Engineer: This site on RNA polymerase subunit sigma-70 from Haloferax mixes greasy side chains with polar groups and a glycine-rich loop. How does a helical minibinder cover the greasy parts without stranding the polar ones? Here are the sequences.

Target: MDSNIITEVYALPERLGLPYAFTRIDAVYIWTLGGYQVARNPDDYPIFVAVLESDVSSWQSFFEEYHIPSAFERQPETEVEGPLQVVLEPRPNLSTTTVEGHPVITLQETLEYARENSCHFGSAIPVLQEQYDATEE

Starting binder: HMTEEEKRRRRKKLRLFEKILNVLEQHIYKNIEELKKLKSKGDTESEEYPELWRVLEIRMKIFENIYERYIELRKQ

In silico complex, binder last:
């Protein structure tokens, strides 16, 4: 994994100046301080970003300008030019926090996602609960 | 020539990575034990057996990736 590319892409959404939050796989990754990585690799690397429904067109144009494919669902590697894609998750409103300078969905939502995808993320749950004192939430 | 803040962030990451690796190792060992039990009973035809293999492969790959980053972080 080329960490320079990932660092650059994680910094990119801030440039548009619209509200957003990293979600799904990226939420687990960010909340574990970059430790918990699964379900993506150097050649097939989706980045998951929650955005406001009203801003979707702006986000699509923004990523197109940077030549990063974006869609509302992860696309097969064979249909994506290059290793990166952004999966936009439109929402009527955003509830976010900041971890290590990155806007991200809340810890509670991150834990819910991990529970729903426990074969990949179940081992992160007890660590996150202990680290951030989030028992029974 | 890391700043004190950078040193503090590094130590925080190291501790978190160690916790993750420990939990993953425990889950990997339990996964292997369950596969051994199914094989010894001849229950390798159940849906559980290939699923446990798939989950084990996932956990091993995660462990390897975190371990590599952990070792690199320790070397700084």
């Amino acid at each position: 994994m080329d960490s320079n590319i990932i660092t650059e892409v994680y910094a990119l959404p801030e440039r548009l100046g619209l509200p957003y939050a990293f979600t799904r796989i990226d939420a687990v990754y960010i909340w574990t301080l970059g430790g918990y990585q699964v379900a993506r690799n150097p050649d097939d690397y989706p980045i998951f970003v929650a955005v406001l429904e009203s801003d979707v067109s702006s986000w699509q144009s923004f990523f197109e300008e940077y030549h990063i494919p974006s869609a509302f669902e992860r696309q097969p590697e064979t249909e994506v030019e290059g290793p990166l894609q952004v999966v936009l998750e439109p929402r009527p409103n955003l509830s976010t926090t900041t971890v290590e300078g990155h806007p991200v969905i809340t810890l509670q939502e991150t834990l819910e996602y991990a529970r729903e995808n426990s074969c990949h993320f179940g081992s992160a749950i007890p660590v996150l609960q202990e680290q951030y004192d989030a028992t029974e939430e | 020539h890391m700043t004190e803040e950078e040193k503090r962030r590094r130590r925080k990451k190291l501790r978190l990575f160690e916790k993750i690796l420990n939990v993953l190792e425990q889950h990997i060992y339990k996964n292997i034990e369950e596969l051994k039990k199914l094989k010894s009973k001849g229950d390798t035809e159940s849906e559980e057996y290939p699923e446990l293999w798939r989950v084990l492969e996932i956990r091993m790959k995660i462990f390897e990736n975190i371990y590599e980053r952990y070792i690199e972080l320790r070397k700084q």

Analyst: Every structure and outcome here is a prediction, with no binding measurements behind it. The binder's first helix lies across the target's T32 to Y36 stretch and a helical face bearing S123, P126, V127 and Q131. Its second helix meets target G34 to V38 and H120. The starting binder is the running best, against which each mutant is compared until another replaces it.

Engineer: What does L16->A do, in the binder's first helix?

Analyst: It is predicted to impair binding. Leucine rests against target T32, L33, V127 and Q131, whereas alanine only grazes T32. Binder K13 and F17 also lose contact with target L33 and G34 respectively, and the salt bridge from binder R9 to target E100 goes. The methyl group probably covers too little of this patch and offers nothing in exchange.

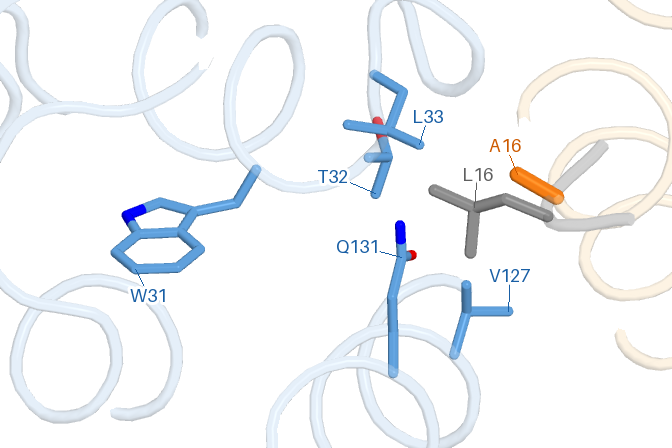
L16->A beside target T32, L33, V127 and Q131, with the old side chain gray, the new one orange and target residues blue. Each close-up shows one of several predicted models, with close polar atoms joined by dashes; the text follows the consensus of the predictions, so the two can differ.

Engineer: And V23->L, further along that helix?

Analyst: The modelled interface deteriorates sharply. Both side chains touch target S123, P126 and V127, so the contacts alone do not explain it. One possibility is that the longer leucine fits poorly where compact valine sits close to the target helix.

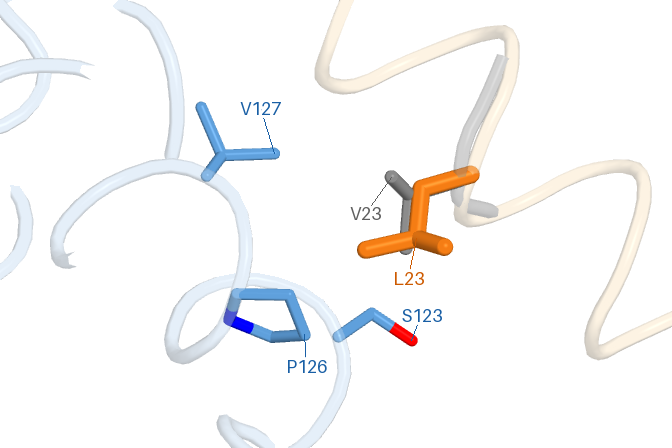
V23->L with target S123, P126 and V127.

Engineer: What about V23->D?

Analyst: That swap is predicted to impair binding severely, and the mutant cannot be placed reliably on the target. Valine faces the hydrocarbon of target P126 and V127. Aspartate is similar in size, but would presumably have to shed water from its charge with no positive partner there. Both shape and nonpolar character seem to matter.

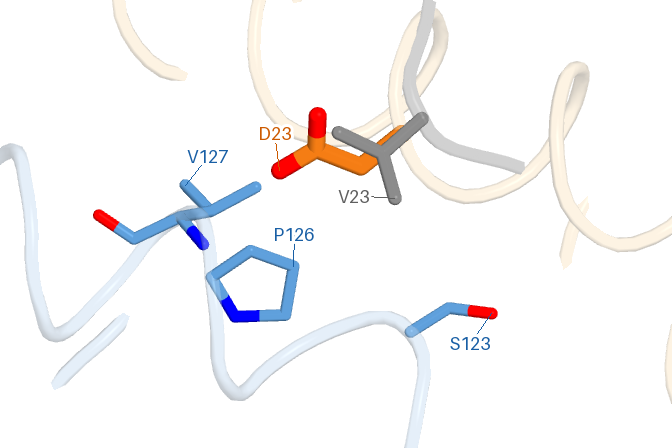
V23->D laid onto the earlier design's pose, with target S123, P126 and V127.

Engineer: In the second helix, how does R69->K fare?

Analyst: Predicted binding is essentially unchanged. Lysine keeps arginine's hydrogen bond to the backbone of target G34, and binder I58 gains a contact with target C119. Either long, positive donor appears able to serve this loop. The running best keeps arginine.

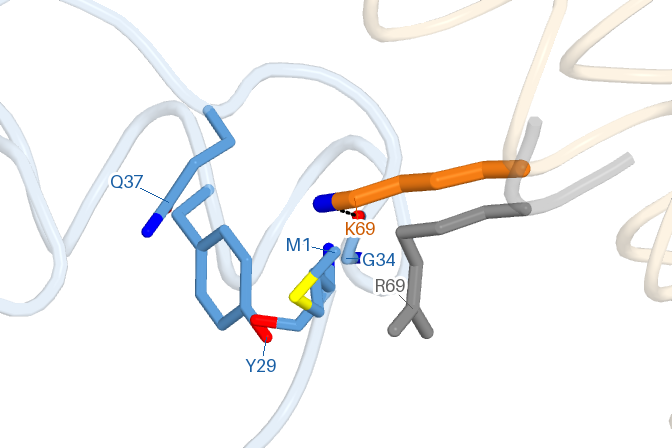
R69->K with target Y29, G34 and Q37.

Engineer: Back in the first helix, what comes of L24->H?

Analyst: The modelled interface deteriorates. Histidine preserves leucine's contact with target S123 and adds a hydrogen bond to it, but binder H27 loses its own bond to that serine. Binder I62 and I66 lose contact with target Y36 and G35 respectively, while binder V55 reaches target C119 and binder R69 reaches target Q37. The new hydrogen bond may simply replace an existing one while unsettling the second helix.

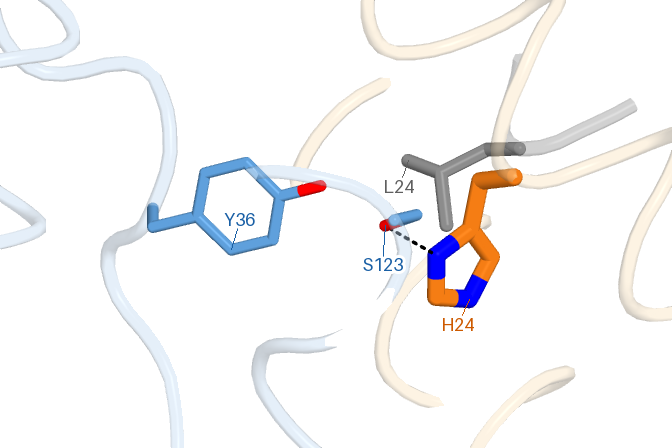
L24->H with target Y36 and S123.

Engineer: And L24->R at the same position?

Analyst: A large impairment of binding is predicted, with no dependable docking arrangement. Where leucine lies against target S123, arginine would have to accommodate a long chain and a charge. Together with histidine, this suggests that the position prefers a moderately sized nonpolar residue, even though it faces a serine.

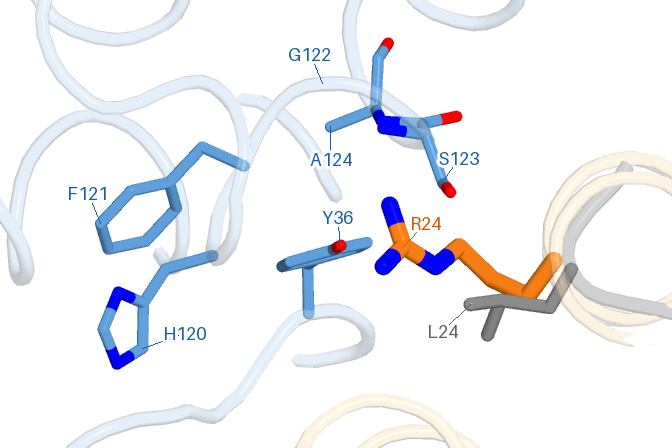
L24->R laid onto the earlier design's pose, with target Y36, H120, S123 and neighbouring residues.

Engineer: What does reversing a charge with K12->E do?

Analyst: The modelled interface holds about level. Glutamate leans on target L33 as lysine does, probably through the hydrocarbon stem that both possess. Binder K19 slips off target V127 and binder I66 off target G35, at no evident cost. Lysine stays.

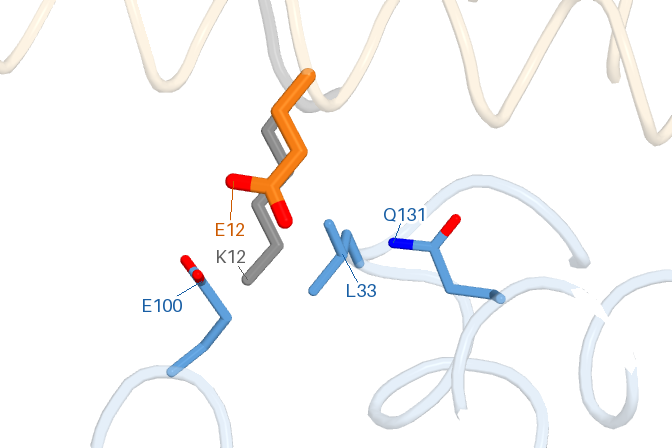
K12->E with target L33, E100 and Q131.

Engineer: How about L16->S?

Analyst: It leaves predicted binding about the same. Serine gives up leucine's reach to target V127 and Q131, but still touches L33 and forms a hydrogen bond to the backbone of T32. Binder H27 gains contact with target P126, while the links from binder R9, K13 and K19 to target E100, L33 and V127 respectively disappear. The backbone bond may supply the compensation that alanine lacks. The running best retains leucine.

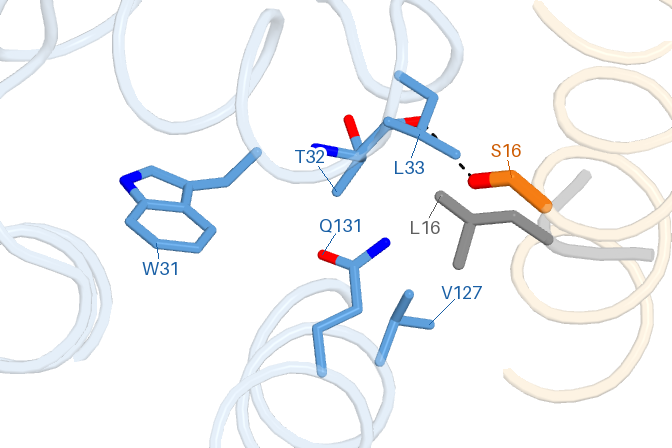
L16->S with target T32, L33, V127 and Q131.

Engineer: And L16->H?

Analyst: Here the modelled interface deteriorates greatly, and the binder's placement becomes uncertain. Histidine can form hydrogen bonds too, but its rigid polar ring may not fit the space leucine occupies among target T32, L33, V127 and Q131. A polar group seems acceptable only with suitable size and geometry.

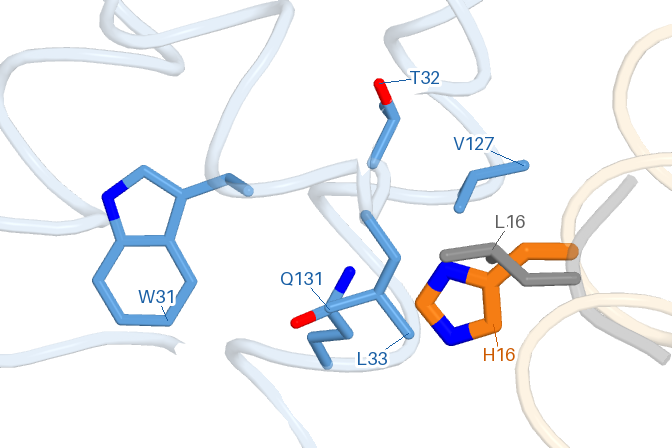
L16->H with target T32, L33, V127 and Q131.

Engineer: What happens next door with F17->Y?

Analyst: This swap is predicted to improve binding. Phenylalanine lies over target G34 and G35. Tyrosine keeps that footing, extends it to L33 and hydrogen bonds to the backbone of L33 and G35. Glycines leave the main chain accessible, so a flat ring carrying a hydroxyl plausibly suits this loop by both covering it and satisfying its polar groups. This mutant becomes the running best.

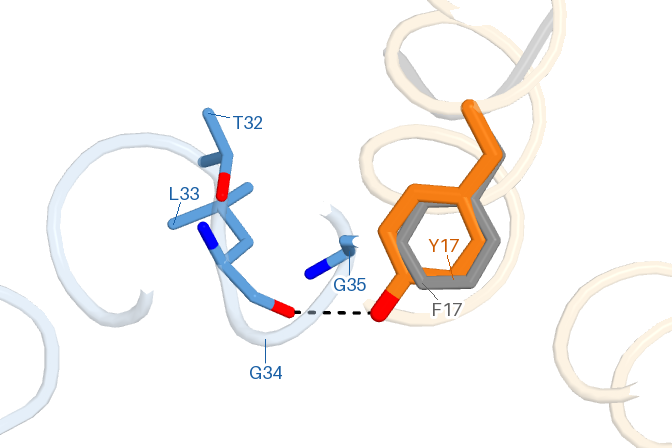
F17->Y with target T32, L33, G34 and G35.

Engineer: With Y17 in place, what does R11->E do?

Analyst: The prediction shows no appreciable change in binding. Neither residue makes a lasting contact with the target, which probably explains why the charge can be reversed here. The swap is not carried forward.

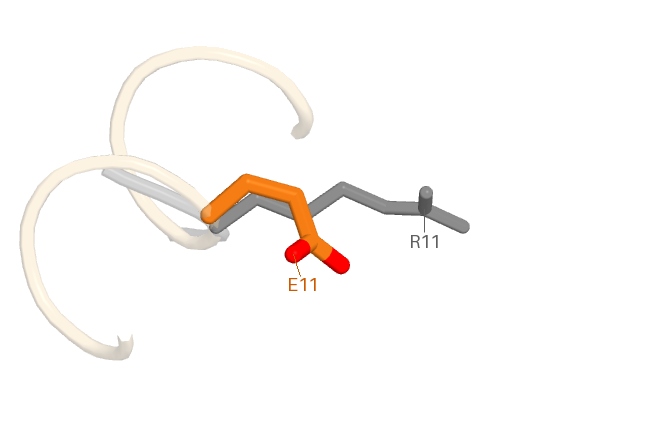
R11->E, with no target residue close enough to be drawn.

Engineer: What about L16->K?

Analyst: Binding is predicted to be heavily impaired, and no trustworthy bound arrangement emerges. In the running best, leucine contacts target T32, L33 and Q131. Lysine has a greasy stem, but its charged tip would probably be poorly accommodated in this largely uncharged patch.

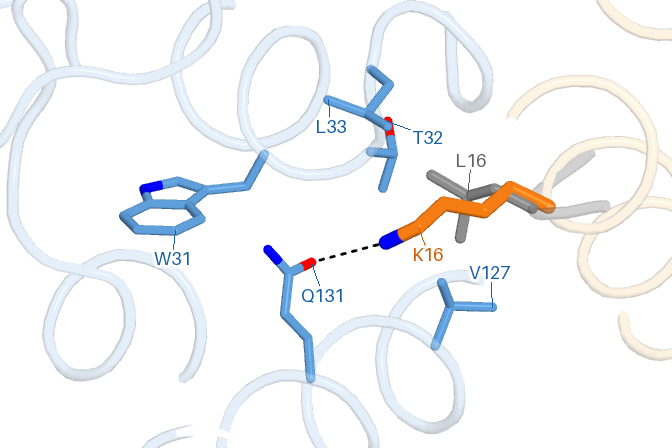
L16->K with target T32, L33, V127 and Q131.

Engineer: And R59->Y, in the second helix?

Analyst: The modelled interface deteriorates. Arginine only brushes target S123, and tyrosine makes similarly faint contact with target S118 and C119. Meanwhile binder H27 loses its hydrogen bond to S123, as it does with L24->H. That loss may contribute, with the ring gaining too little to offset it.

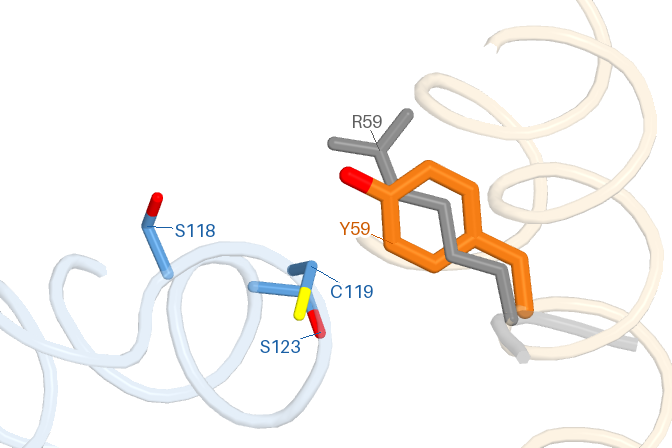
R59->Y with target S118, C119 and S123.

Engineer: Further along that helix, how does I66->V fare?

Analyst: The modelled interface improves. Isoleucine sits against target G35 and Y36, while the shorter valine just skims G35. Binder I20, in the first helix, now gains contact with G35. Removing a methylene may let the loop settle better between the binder's helices, though the contacts do not establish that. V66 joins Y17 in the running best.

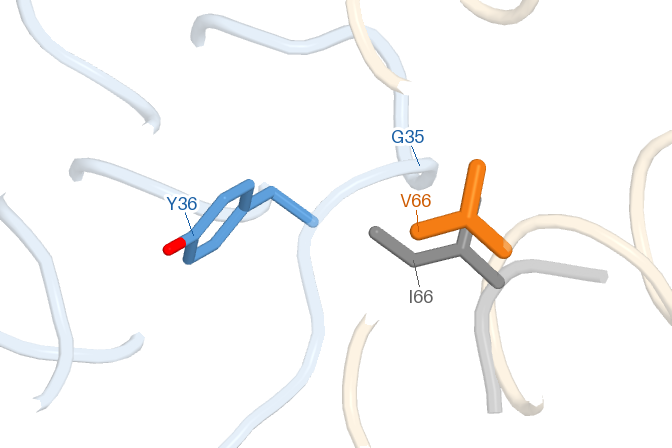
I66->V with target G35 and Y36.

Engineer: What comes of R15->K?

Analyst: Predicted binding stays much as it is. The swap preserves the charge, and neither side chain engages the target consistently, so there is little at the interface to alter. Arginine remains.

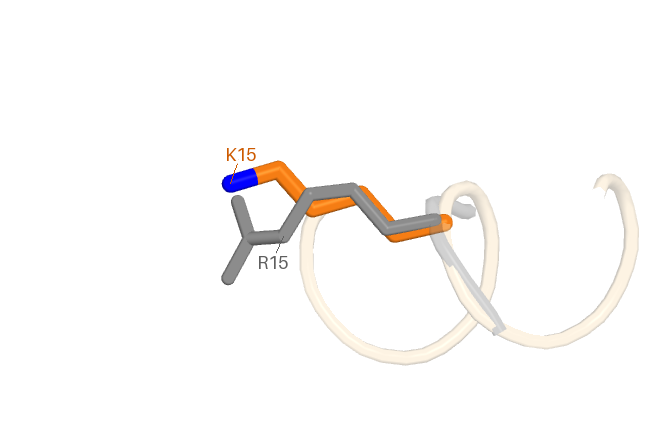
R15->K, with no target residue close enough to be drawn.

Engineer: And L16->I?

Analyst: The modelled interface is about as good as before. Isoleucine keeps leucine's contacts with target T32, L33 and Q131 and also reaches V127. A branched hydrocarbon of the same size apparently does the same job, and the added contact brings no clear gain. Leucine stays in the running best.

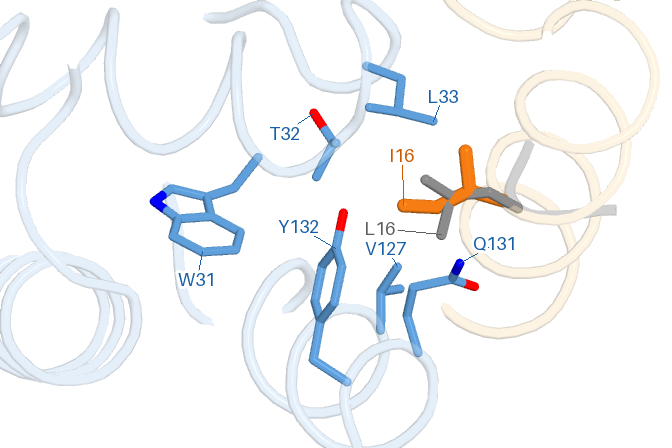
L16->I with target T32, L33, V127 and Q131.

Engineer: What does K13->R do?

Analyst: It has little effect on predicted binding. Lysine rests on target L33. Arginine does too, adding a hydrogen bond to that residue's backbone and a salt bridge to target E100. Such bonds compete with water and restrain a flexible side chain, which may be why they yield no net benefit. Lysine is kept.

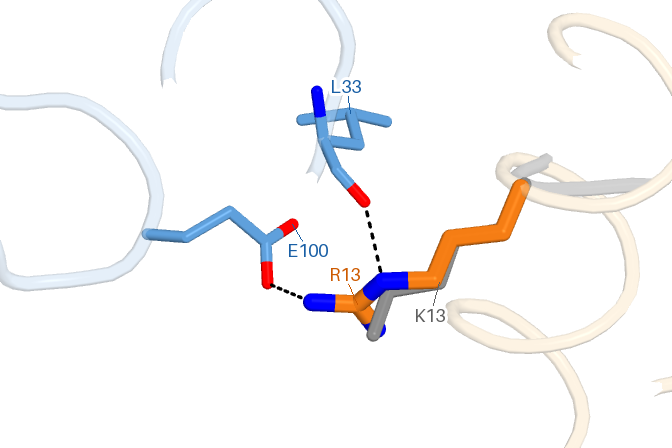
K13->R with target L33 and E100.

Engineer: And K13->E?

Analyst: It is predicted to impair binding drastically, leaving the complex without a convincing arrangement. Lysine's place against target L33 is within reach of target E100, as arginine's salt bridge suggests. Glutamate would probably bring like charges together, which fits the tolerance of both positive residues here. The same reversal at binder position 12 is tolerated, so the effect appears to be local.

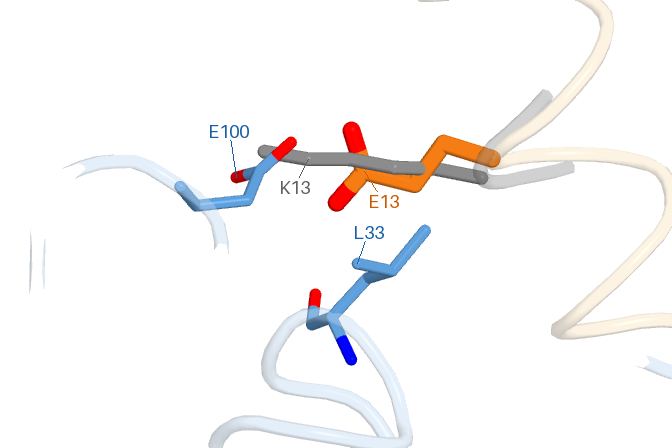
K13->E laid onto the earlier design's pose, with target L33 and E100.

Engineer: Which design comes out best overall?

Analyst: The one carrying F17->Y + I66->V. It is predicted to bind far better than the starting binder, and its interface is modelled with confidence.

Final binder: HMTEEEKRRRRKKLRLYEKILNVLEQHIYKNIEELKKLKSKGDTESEEYPELWRVLEIRMKIFENVYERYIELRKQ

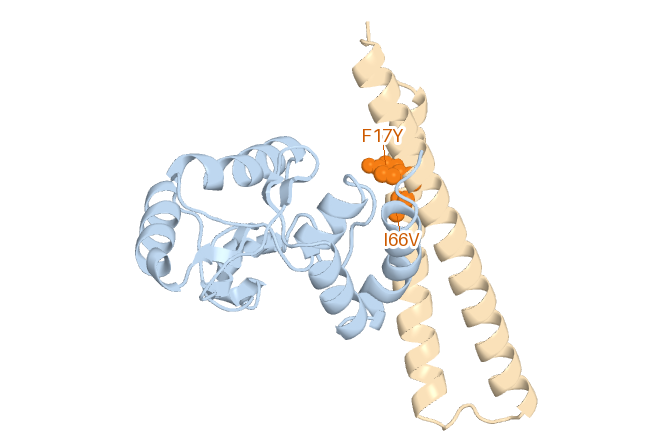
The whole final complex, with the target pale blue, the binder pale orange and the side chains that differ from the start as orange spheres.

Engineer: So what does this target want from a binder?

Analyst: The predictions favor a closely fitted nonpolar strip on the binder's first helix. Position 16 takes leucine or isoleucine against target T32, L33 and Q131, or a serine that can bond to the backbone. Position 23 favors valine against target S123, P126 and V127, and position 24 leucine against S123. Binder I20, which no mutant probes, spans target T32, G35, Y36 and V127.

Around the target's glycine loop, the models favor tyrosine at binder position 17, bonded to the L33 backbone, compact valine at 66, and arginine or lysine at 69 for the G34 backbone. Position 13 favors a positive side chain near target E100, while 11, 12 and 15 tolerate the swaps tried. In the final model, binder H27, K19, N65 and R69 also hydrogen bond to target S123, Q131, the Q37 backbone and Y29 respectively. Binder I58 rests on target H120, and binder I62 on target Y36 and V38.

The predictions argue against charges at binder positions 16, 23 and 24, histidine at 16 or 24, alanine at 16, leucine at 23, glutamate at 13 and tyrosine at 59. They favor judging each new contact by how well the side chain fits and by what its neighbours give up.